User: The target is a universal stress protein from Halobacteria.

Target sequence: MYPVLVAVDRSETRARHQAEFVAGLPNATSEVEATVLYVFPHQDYSGAPQHAFEEIEAAVAAADTLEAAGVPVNRVAEGGEVASTILEHAAEVDAEMIVLGGRKRSGVAKVLMGSTAMDVLVSAERPVTVTG

Starting nanobody, numbered sequentially: EVQLVESGGGLVQPGGSLRLSCAASGFTMSDYAMAWFRQAPGKEREFVAESLSVDVTFYGASVVGRFTMSRDDSKNTVYLQMNSLRAEDTAVYYCAAIEFESPDYEFEYWGQGTLVTVSS

Computed backbone of the complex, before any changes:
């Protein structure tokens, strides 16, 4: 089993691209187990209800894309400091890979990463993929 | 360009209610997550509420059940209805915004704040 952590943000478009990347991995339907994580970047989010994930269109879009492709999905929403929460969950599921999203700038052939994605990238002890 | 202007702050008695507004300009609100934060003297800024859409809003633990955030994308305005106010709700309240397509999680635009004082 190949655990993958897909850390989505508020962008539905980016979340779908992240999910499509994971669904396209070799043997994804037979070997990949995905965790779709949304982090509320604020505060004491203690007791976050399960339907909080279902209210986040971007997170649902990623999860639905993976499930439609036949990839098993765990749906997780947490509050906290974003980079550390992503790293903690990656450790909890023993992820082989963390998948983050980047933003393409219109008219520019570069993918922009936010400060959080950079913090995860420099601190991770496992492969990190940034999709465009 | 992008401006957020809060209003509606003032003095209110414990148990009272107050409604804050935040008028936004320089962007299309339907492309943005909007939020309220507050900061009491000598304390760190505290999350109050975040609206991802007219139907999706999340609250900080200290205000859930008492405060209601709403947004009107056609007027580029967000609101915070504060009920059952307590002395500990005394703070400067800030409106904040971030574009959904931003690769950052931290709010990018901030208003100047409006003071709410809950006092006998």
């Amino acid at each position: 089993m190949y655990p993958v952590l897909v850390a989505v943000d508020r962008s539905e478009t980016r979340a779908r691209h992240q999910a499509e990347f994971v669904a396209g991995l070799p043997n994804a339907t037979s070997e990949v187990e995905a965790t779709v994580l949304y982090v509320f970047p604020h505060q004491d989010y203690s007791g976050a209800p399960q339907h909080a994930f279902e209210e986040i269109e971007a997170a649902v879009a990623a999860a639905d894309t993976l499930e439609a492709a036949g990839v098993p999905v765990n749906r997780v929403a947490e509050g906290g400091e974003v980079a550390s929460t992503i790293l903690e969950h990656a450790a909890e599921v023993d992820a082989e890979m963390i998948v983050l999203g980047g933003r393409k700038r219109s008219g520019v052939a570069k993918v922009l990463m936010g400060s959080t994605a950079m913090d995860v990238l420099v601190s991770a002890e496992r492969p990190v993929t940034v999709t465009g | 360009e992008v401006q957020l202007v809060e209003s509606g702050g003032g003095l209110v008695q414990p148990g009272g209610s107050l409604r804050l507004s935040c008028a936004a300009s320089g962007f299309t609100m339907s492309d943005y997550a909007m939020a309220w934060f507050r900061q009491a003297p000598g304390k760190e800024r505290e999350f109050v509420a975040e609206s991802l859409s007219v139907d999706v809003t999340f609250y900080g633990a200290s205000v859930v059940g008492r405060f209601t955030m709403s947004r009107d994308d056609s007027k580029n305005t967000v609101y915070l209805q504060m009920n059952s106010l307590r002395a500990e709700d005394t703070a400067v309240y800030y409106c904040a915004a971030i574009e959904f397509e931003s690769p950052d999680y931290e709010f990018e635009y901030w208003g100047q704040g409006t003071l709410v004082t809950v006092s006998s």

Reply: All structures and binding effects here are computed predictions, not measurements.

User: What do F58K and S102D do to the binder?

Reply: Binder F58 rests against target F40 and I56, while S102 makes a backbone hydrogen bond to target R14. The mutant is predicted to bind far worse and cannot be placed reliably. Lysine probably suits that hydrophobic patch poorly, though either substitution could be responsible.

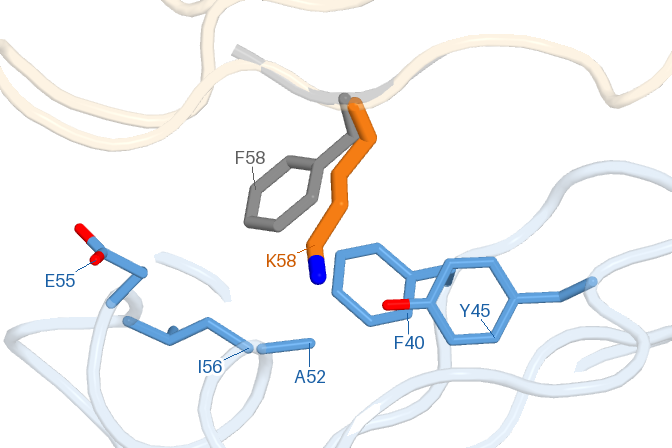
F58K overlaid on the earlier pose near target F40 and I56, with the old side chain gray, the new one orange and target residues blue. Dashes in these pictures mark polar contacts in a single prediction; some don't hold up in repeat predictions, and the text doesn't count them.

User: What about E101L, S102A and Y105F?

Reply: Binder E101 hydrogen-bonds to target S11, R14 and R103, and S102 to R14. Binder Y105 contacts target D9, R10, P41, V82 and T116. Predicted binding is greatly reduced, with no dependable pose. Stripping three polar groups from CDR3 may leave it mismatched to this largely polar surface.

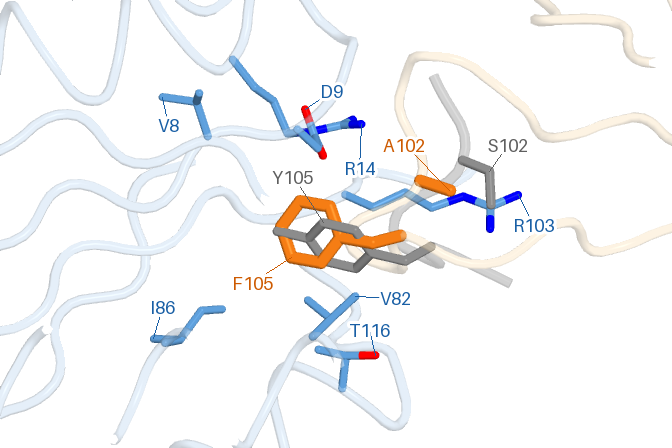
Y105F and S102A with target D9, R14, V82 and T116.

User: And E50L with F107D?

Reply: Binder E50 forms a salt bridge with target R10 and a hydrogen bond to target H42, which binder F107 also touches. Predicted affinity is much lower, so the starting design stays. The new contacts are uncertain, but losing both a charge partner and an aromatic contact is a plausible cause.

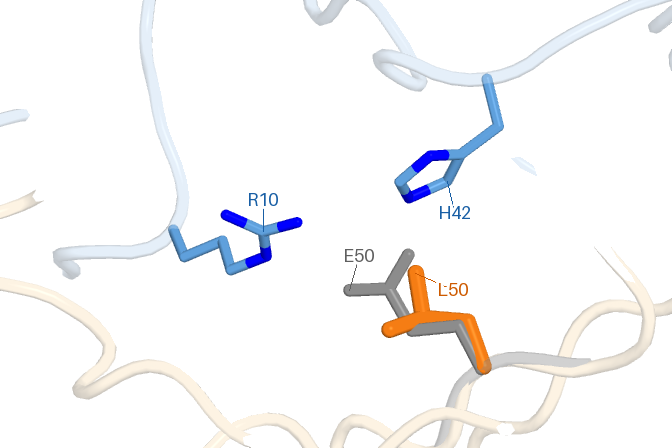
E50L on the earlier pose beside target R10 and H42.

User: How do L52W, I98V and Y105P fare?

Reply: Binder L52 and I98 only graze target R10. Y105 has a backbone hydrogen bond to it and lies against target D9, P41, V82 and T116. This mutant is predicted to bind better and becomes the best design so far. W52 now spans target R10, Y38 and I56, V98 remains marginal, and P105 keeps the backbone bond and the P41 and V82 contacts. Tryptophan's broad ring may supply the gain, although its effect is not isolated.

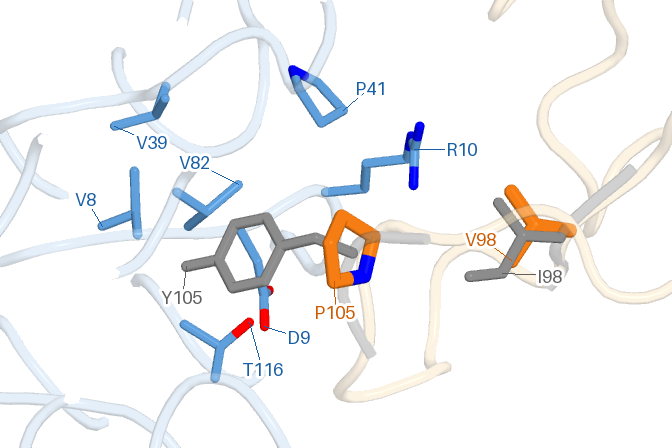
Y105P and I98V with target R10, P41 and V82.

User: What happens on adding M29F and S102E?

Reply: Binder M29 has no lasting target contact, and S102 has its backbone bond to target R14. The pair is predicted to improve binding, and both are carried forward. F29 stays off the interface, while E102 brushes target R14, R103 and R105. Binder V56, V98 and D104 gain contacts with target E57, R10 and S115, respectively, and binder P103 leaves target G114. An acid near three arginines may help, as might an indirect effect of F29.

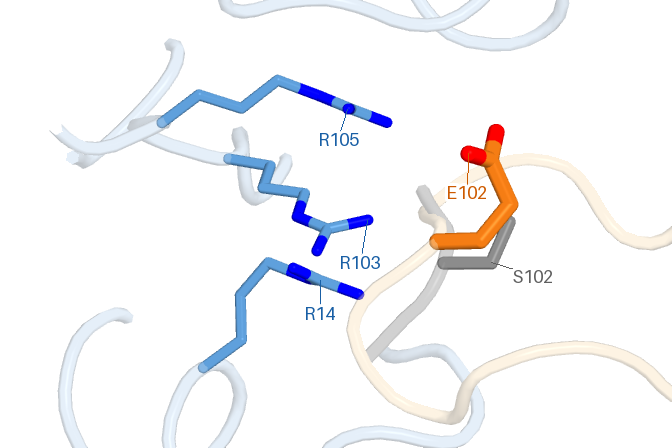
S102E with target R14, R103 and R105.

User: What about E50K and F107Y?

Reply: Binder E50 pairs with target R10, which F107 only skims. The mutant is expected to be a far weaker binder, and its placement is unresolved. Reversing the charge beside R10 could create repulsion, so this says little about the tyrosine alone.

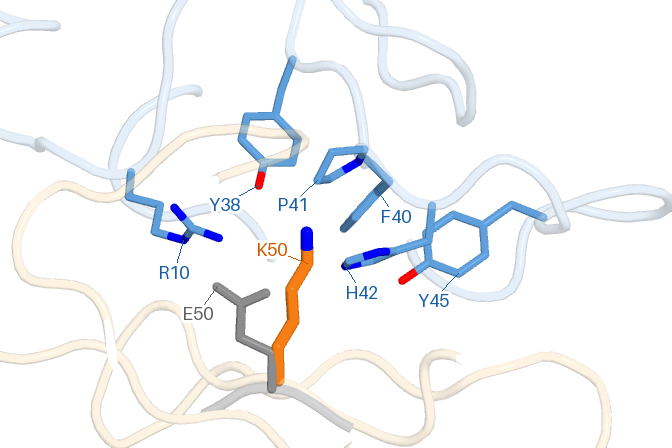
E50K on the earlier pose near target R10, F40 and H42.

User: And F58K with Y59H?

Reply: Binder F58 now sits against target F40, H51, E55 and I56, and Y59 makes a backbone hydrogen bond to H51. These substitutions are predicted to impair binding severely, leaving no trustworthy pose. Trading a ring for a charge at that patch is again a likely problem.

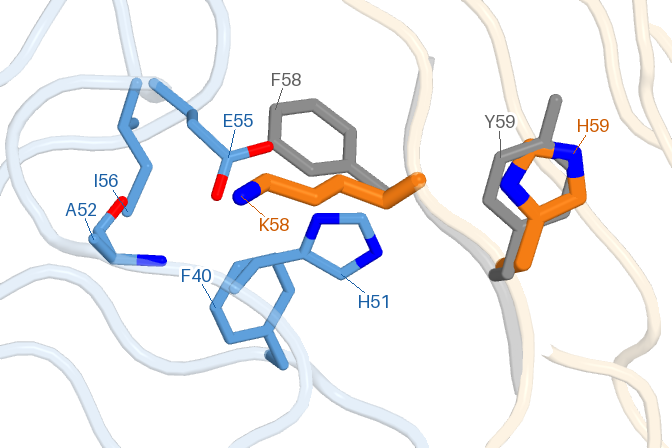
F58K and Y59H on the earlier pose with target F40, H51 and I56.

User: What if those positions take F58L and Y59T?

Reply: The same ring contacts and backbone bond are at stake. Predicted affinity is far lower. T59 retains the bond, but L58 reaches only target F40 and H51, and binder V98 slips off target R10. Leucine may be too small to cover the patch, though losing the tyrosine could also matter.

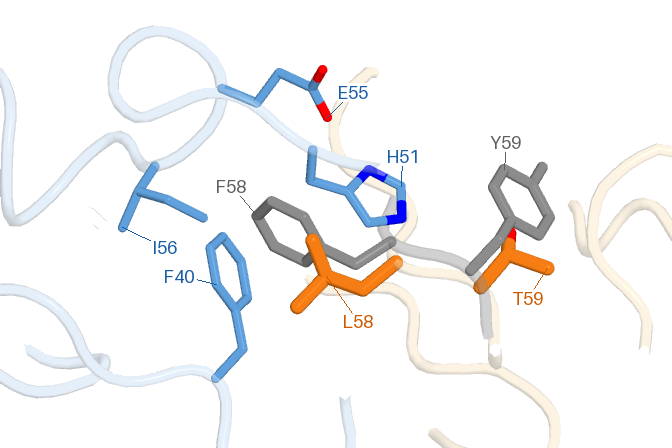
F58L and Y59T with target F40, H51, E55 and I56.

User: How about W52D, Y59L and P105Q?

Reply: Binder W52 covers target R10, Y38 and I56, Y59 bonds to target H51, and P105 contacts target R10 and P41. The mutant is predicted to bind much worse, and no clear arrangement emerges. Aspartate probably cannot replace tryptophan's broad surface, but all three substitutions are suspects.

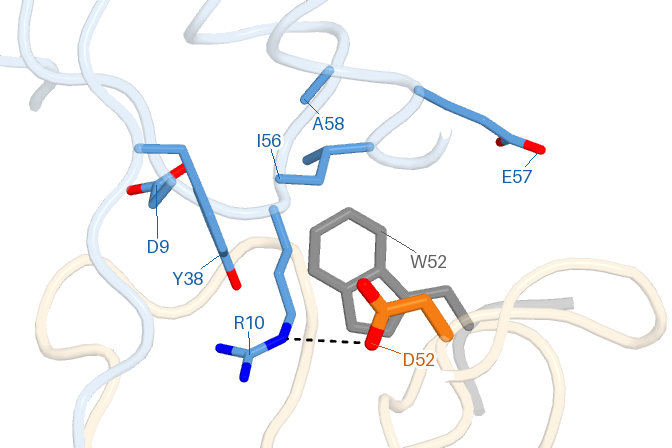
W52D with target R10, Y38 and I56.

User: What do F58Y, Y59F and E99I do?

Reply: Binder F58 and Y59 meet the patch around target F40 and H51, while E99 forms a salt bridge with target R103. Predicted binding is sharply reduced, without a reliable structure to inspect. Isoleucine cannot make that bridge, which may explain the loss, although the hydroxyl changes on the two rings could contribute.

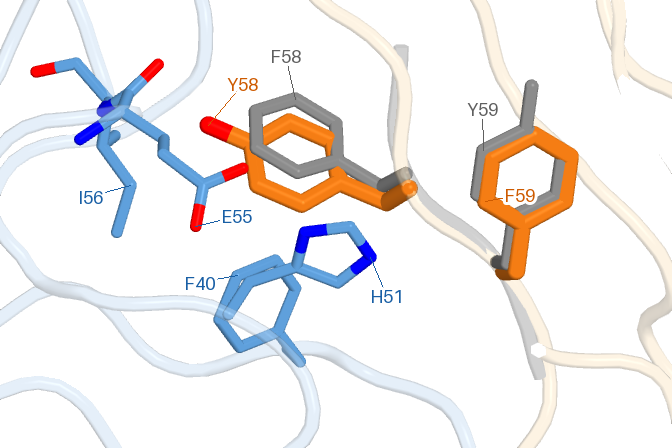
F58Y and Y59F on the earlier pose with target F40, H51 and I56.

User: And A33G with S53N?

Reply: Binder A33 lightly touches target R10, and S53 just reaches target E57. This is expected to be a much weaker binder, with no settled pose. Such faint contacts do not explain the result.

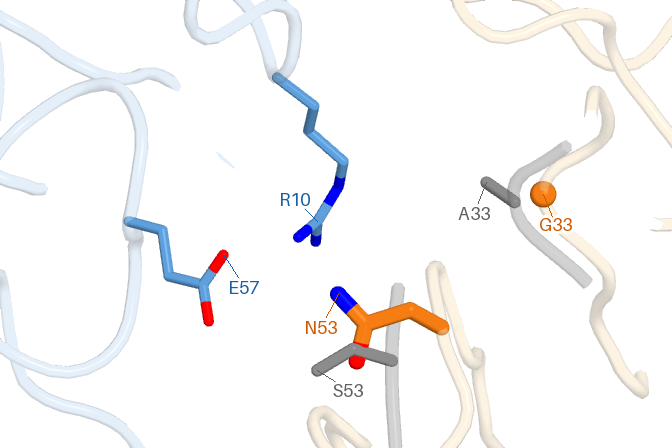
S53N and A33G with target R10 and E57.

User: What comes of W52F and E102S?

Reply: Binder W52 lies against target R10, Y38 and I56, and E102 grazes target R14, R103 and R105. Predicted affinity is lower. F52 keeps its neighbors and adds target F40, S102 regains its backbone bond to R14, and binder P103 also meets R14. However, binder V56, F58 and Y59 lose their links to target E57, I56 and H51, respectively. The smaller ring may shift CDR2, or the missing charge may weaken attraction.

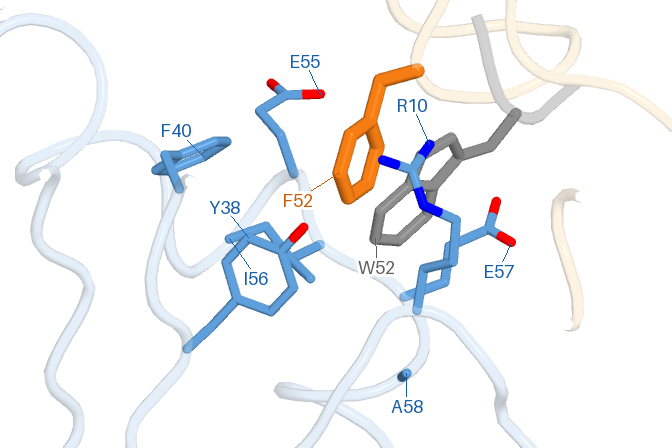
W52F with target R10, Y38, F40 and I56.

User: How do V56I, Y59W and P105I fare?

Reply: Binder V56 touches target E57, Y59 has a backbone bond to target H51, and P105 has one to target R10 while touching target P41. The combination is predicted to impair binding greatly, so the best design so far is still the one that added M29F and S102E. The E57 and P41 contacts survive, but both backbone bonds disappear. Binder D104 also loses contacts with target S115 and T116, and V98 with R10. New links from binder A61 to target S46 and from E102 to target R14 apparently cannot compensate. The bulkier side chains may displace the loops.

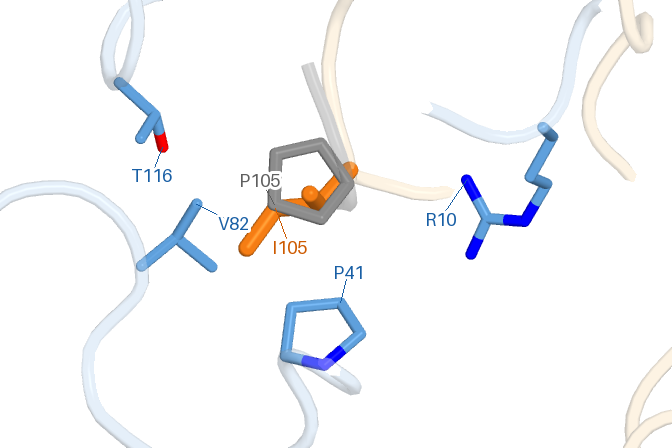
P105I with target R10, P41, V82 and T116.

User: What about F107Y with E108D?

Reply: Binder F107 scarcely reaches target R10, and E108 has no persistent contact. Predicted binding is improved, making this the best design so far. Y107 rests on target H42, while D108 stays clear. Backbone hydrogen bonds appear from binder Y59 to target Q43 and from binder E99 and F100 to R10. Binder E50 loses its salt bridge to R10, V98 its packing there, and V56 its contact with target E57. The loops may settle more favorably, and the result suggests that E50K was the trouble when paired with F107Y.

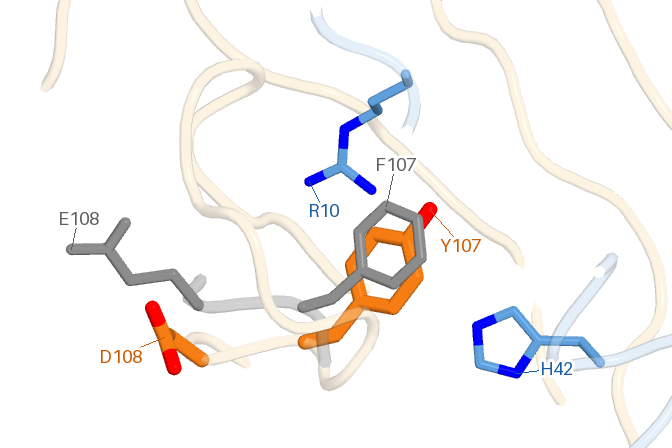
F107Y and E108D with target R10 and H42.

User: And E50N, E102I and Y107E?

Reply: Binder E50 now only brushes target H42, Y107 leans on it, and E102 makes a backbone bond to target R10. The mutant is predicted to bind far worse and is not kept. Its pose is uncertain, but removing the ring beside H42 or the acid near the target's arginines could account for the loss.

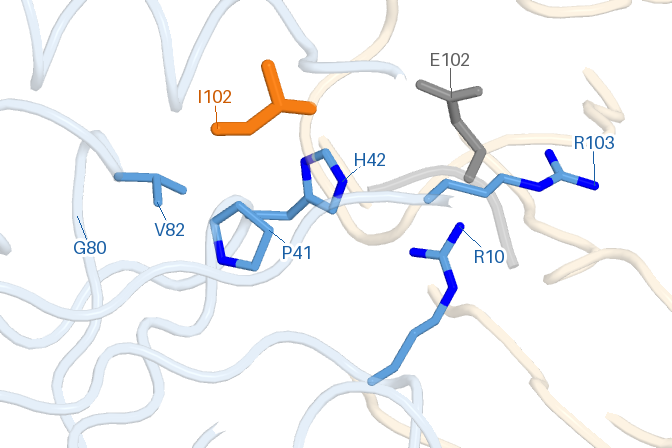
E102I on the earlier pose near target R10, P41 and R103.

User: Which design comes out best overall?

Reply: The one carrying M29F, L52W, I98V, S102E, Y105P, F107Y and E108D, which is predicted to bind far better than the start and has a confidently modelled interface.

Final sequence: EVQLVESGGGLVQPGGSLRLSCAASGFTFSDYAMAWFRQAPGKEREFVAESWSVDVTFYGASVVGRFTMSRDDSKNTVYLQMNSLRAEDTAVYYCAAVEFEEPDPEYDYWGQGTLVTVSS

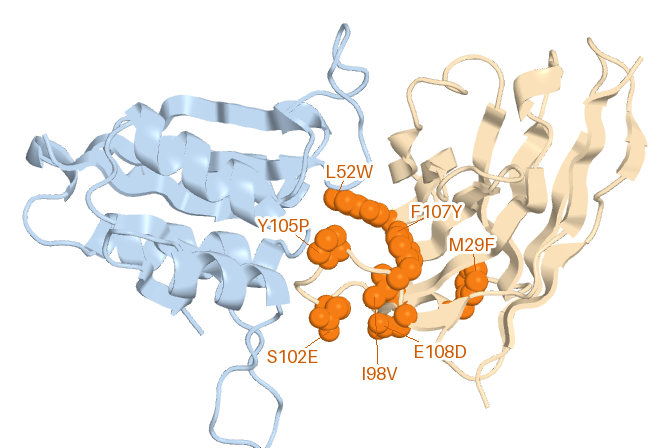
The final complex, with the target pale blue, the binder pale orange and substituted side chains as orange spheres.

User: What does this target want from a binder?

Reply: The predictions favor aromatic rings in CDR2, with binder W52 against target R10, Y38 and I56, and binder F58 against target F40, H51 and I56. Binder F37, F47 and Y107 add rings around target H42.

They also favor an acidic CDR3. Binder E99 and E101 pair with target R103 and R14, respectively, and D104 hydrogen-bonds to target S115 and T116. Backbone fit appears important too: binder residues 99, 100 and 102 bond to target R10, P105 to target H42, and Y59 to target Q43 and H51.

The predictions argue against shrinking the rings at binder positions 52 and 58, placing lysine at 50 or 58, putting an acid at 107, removing the acids at 99, 101 and 102, or replacing Y59 or P105. Because every mutant combines substitutions, each of these preferences remains an inference.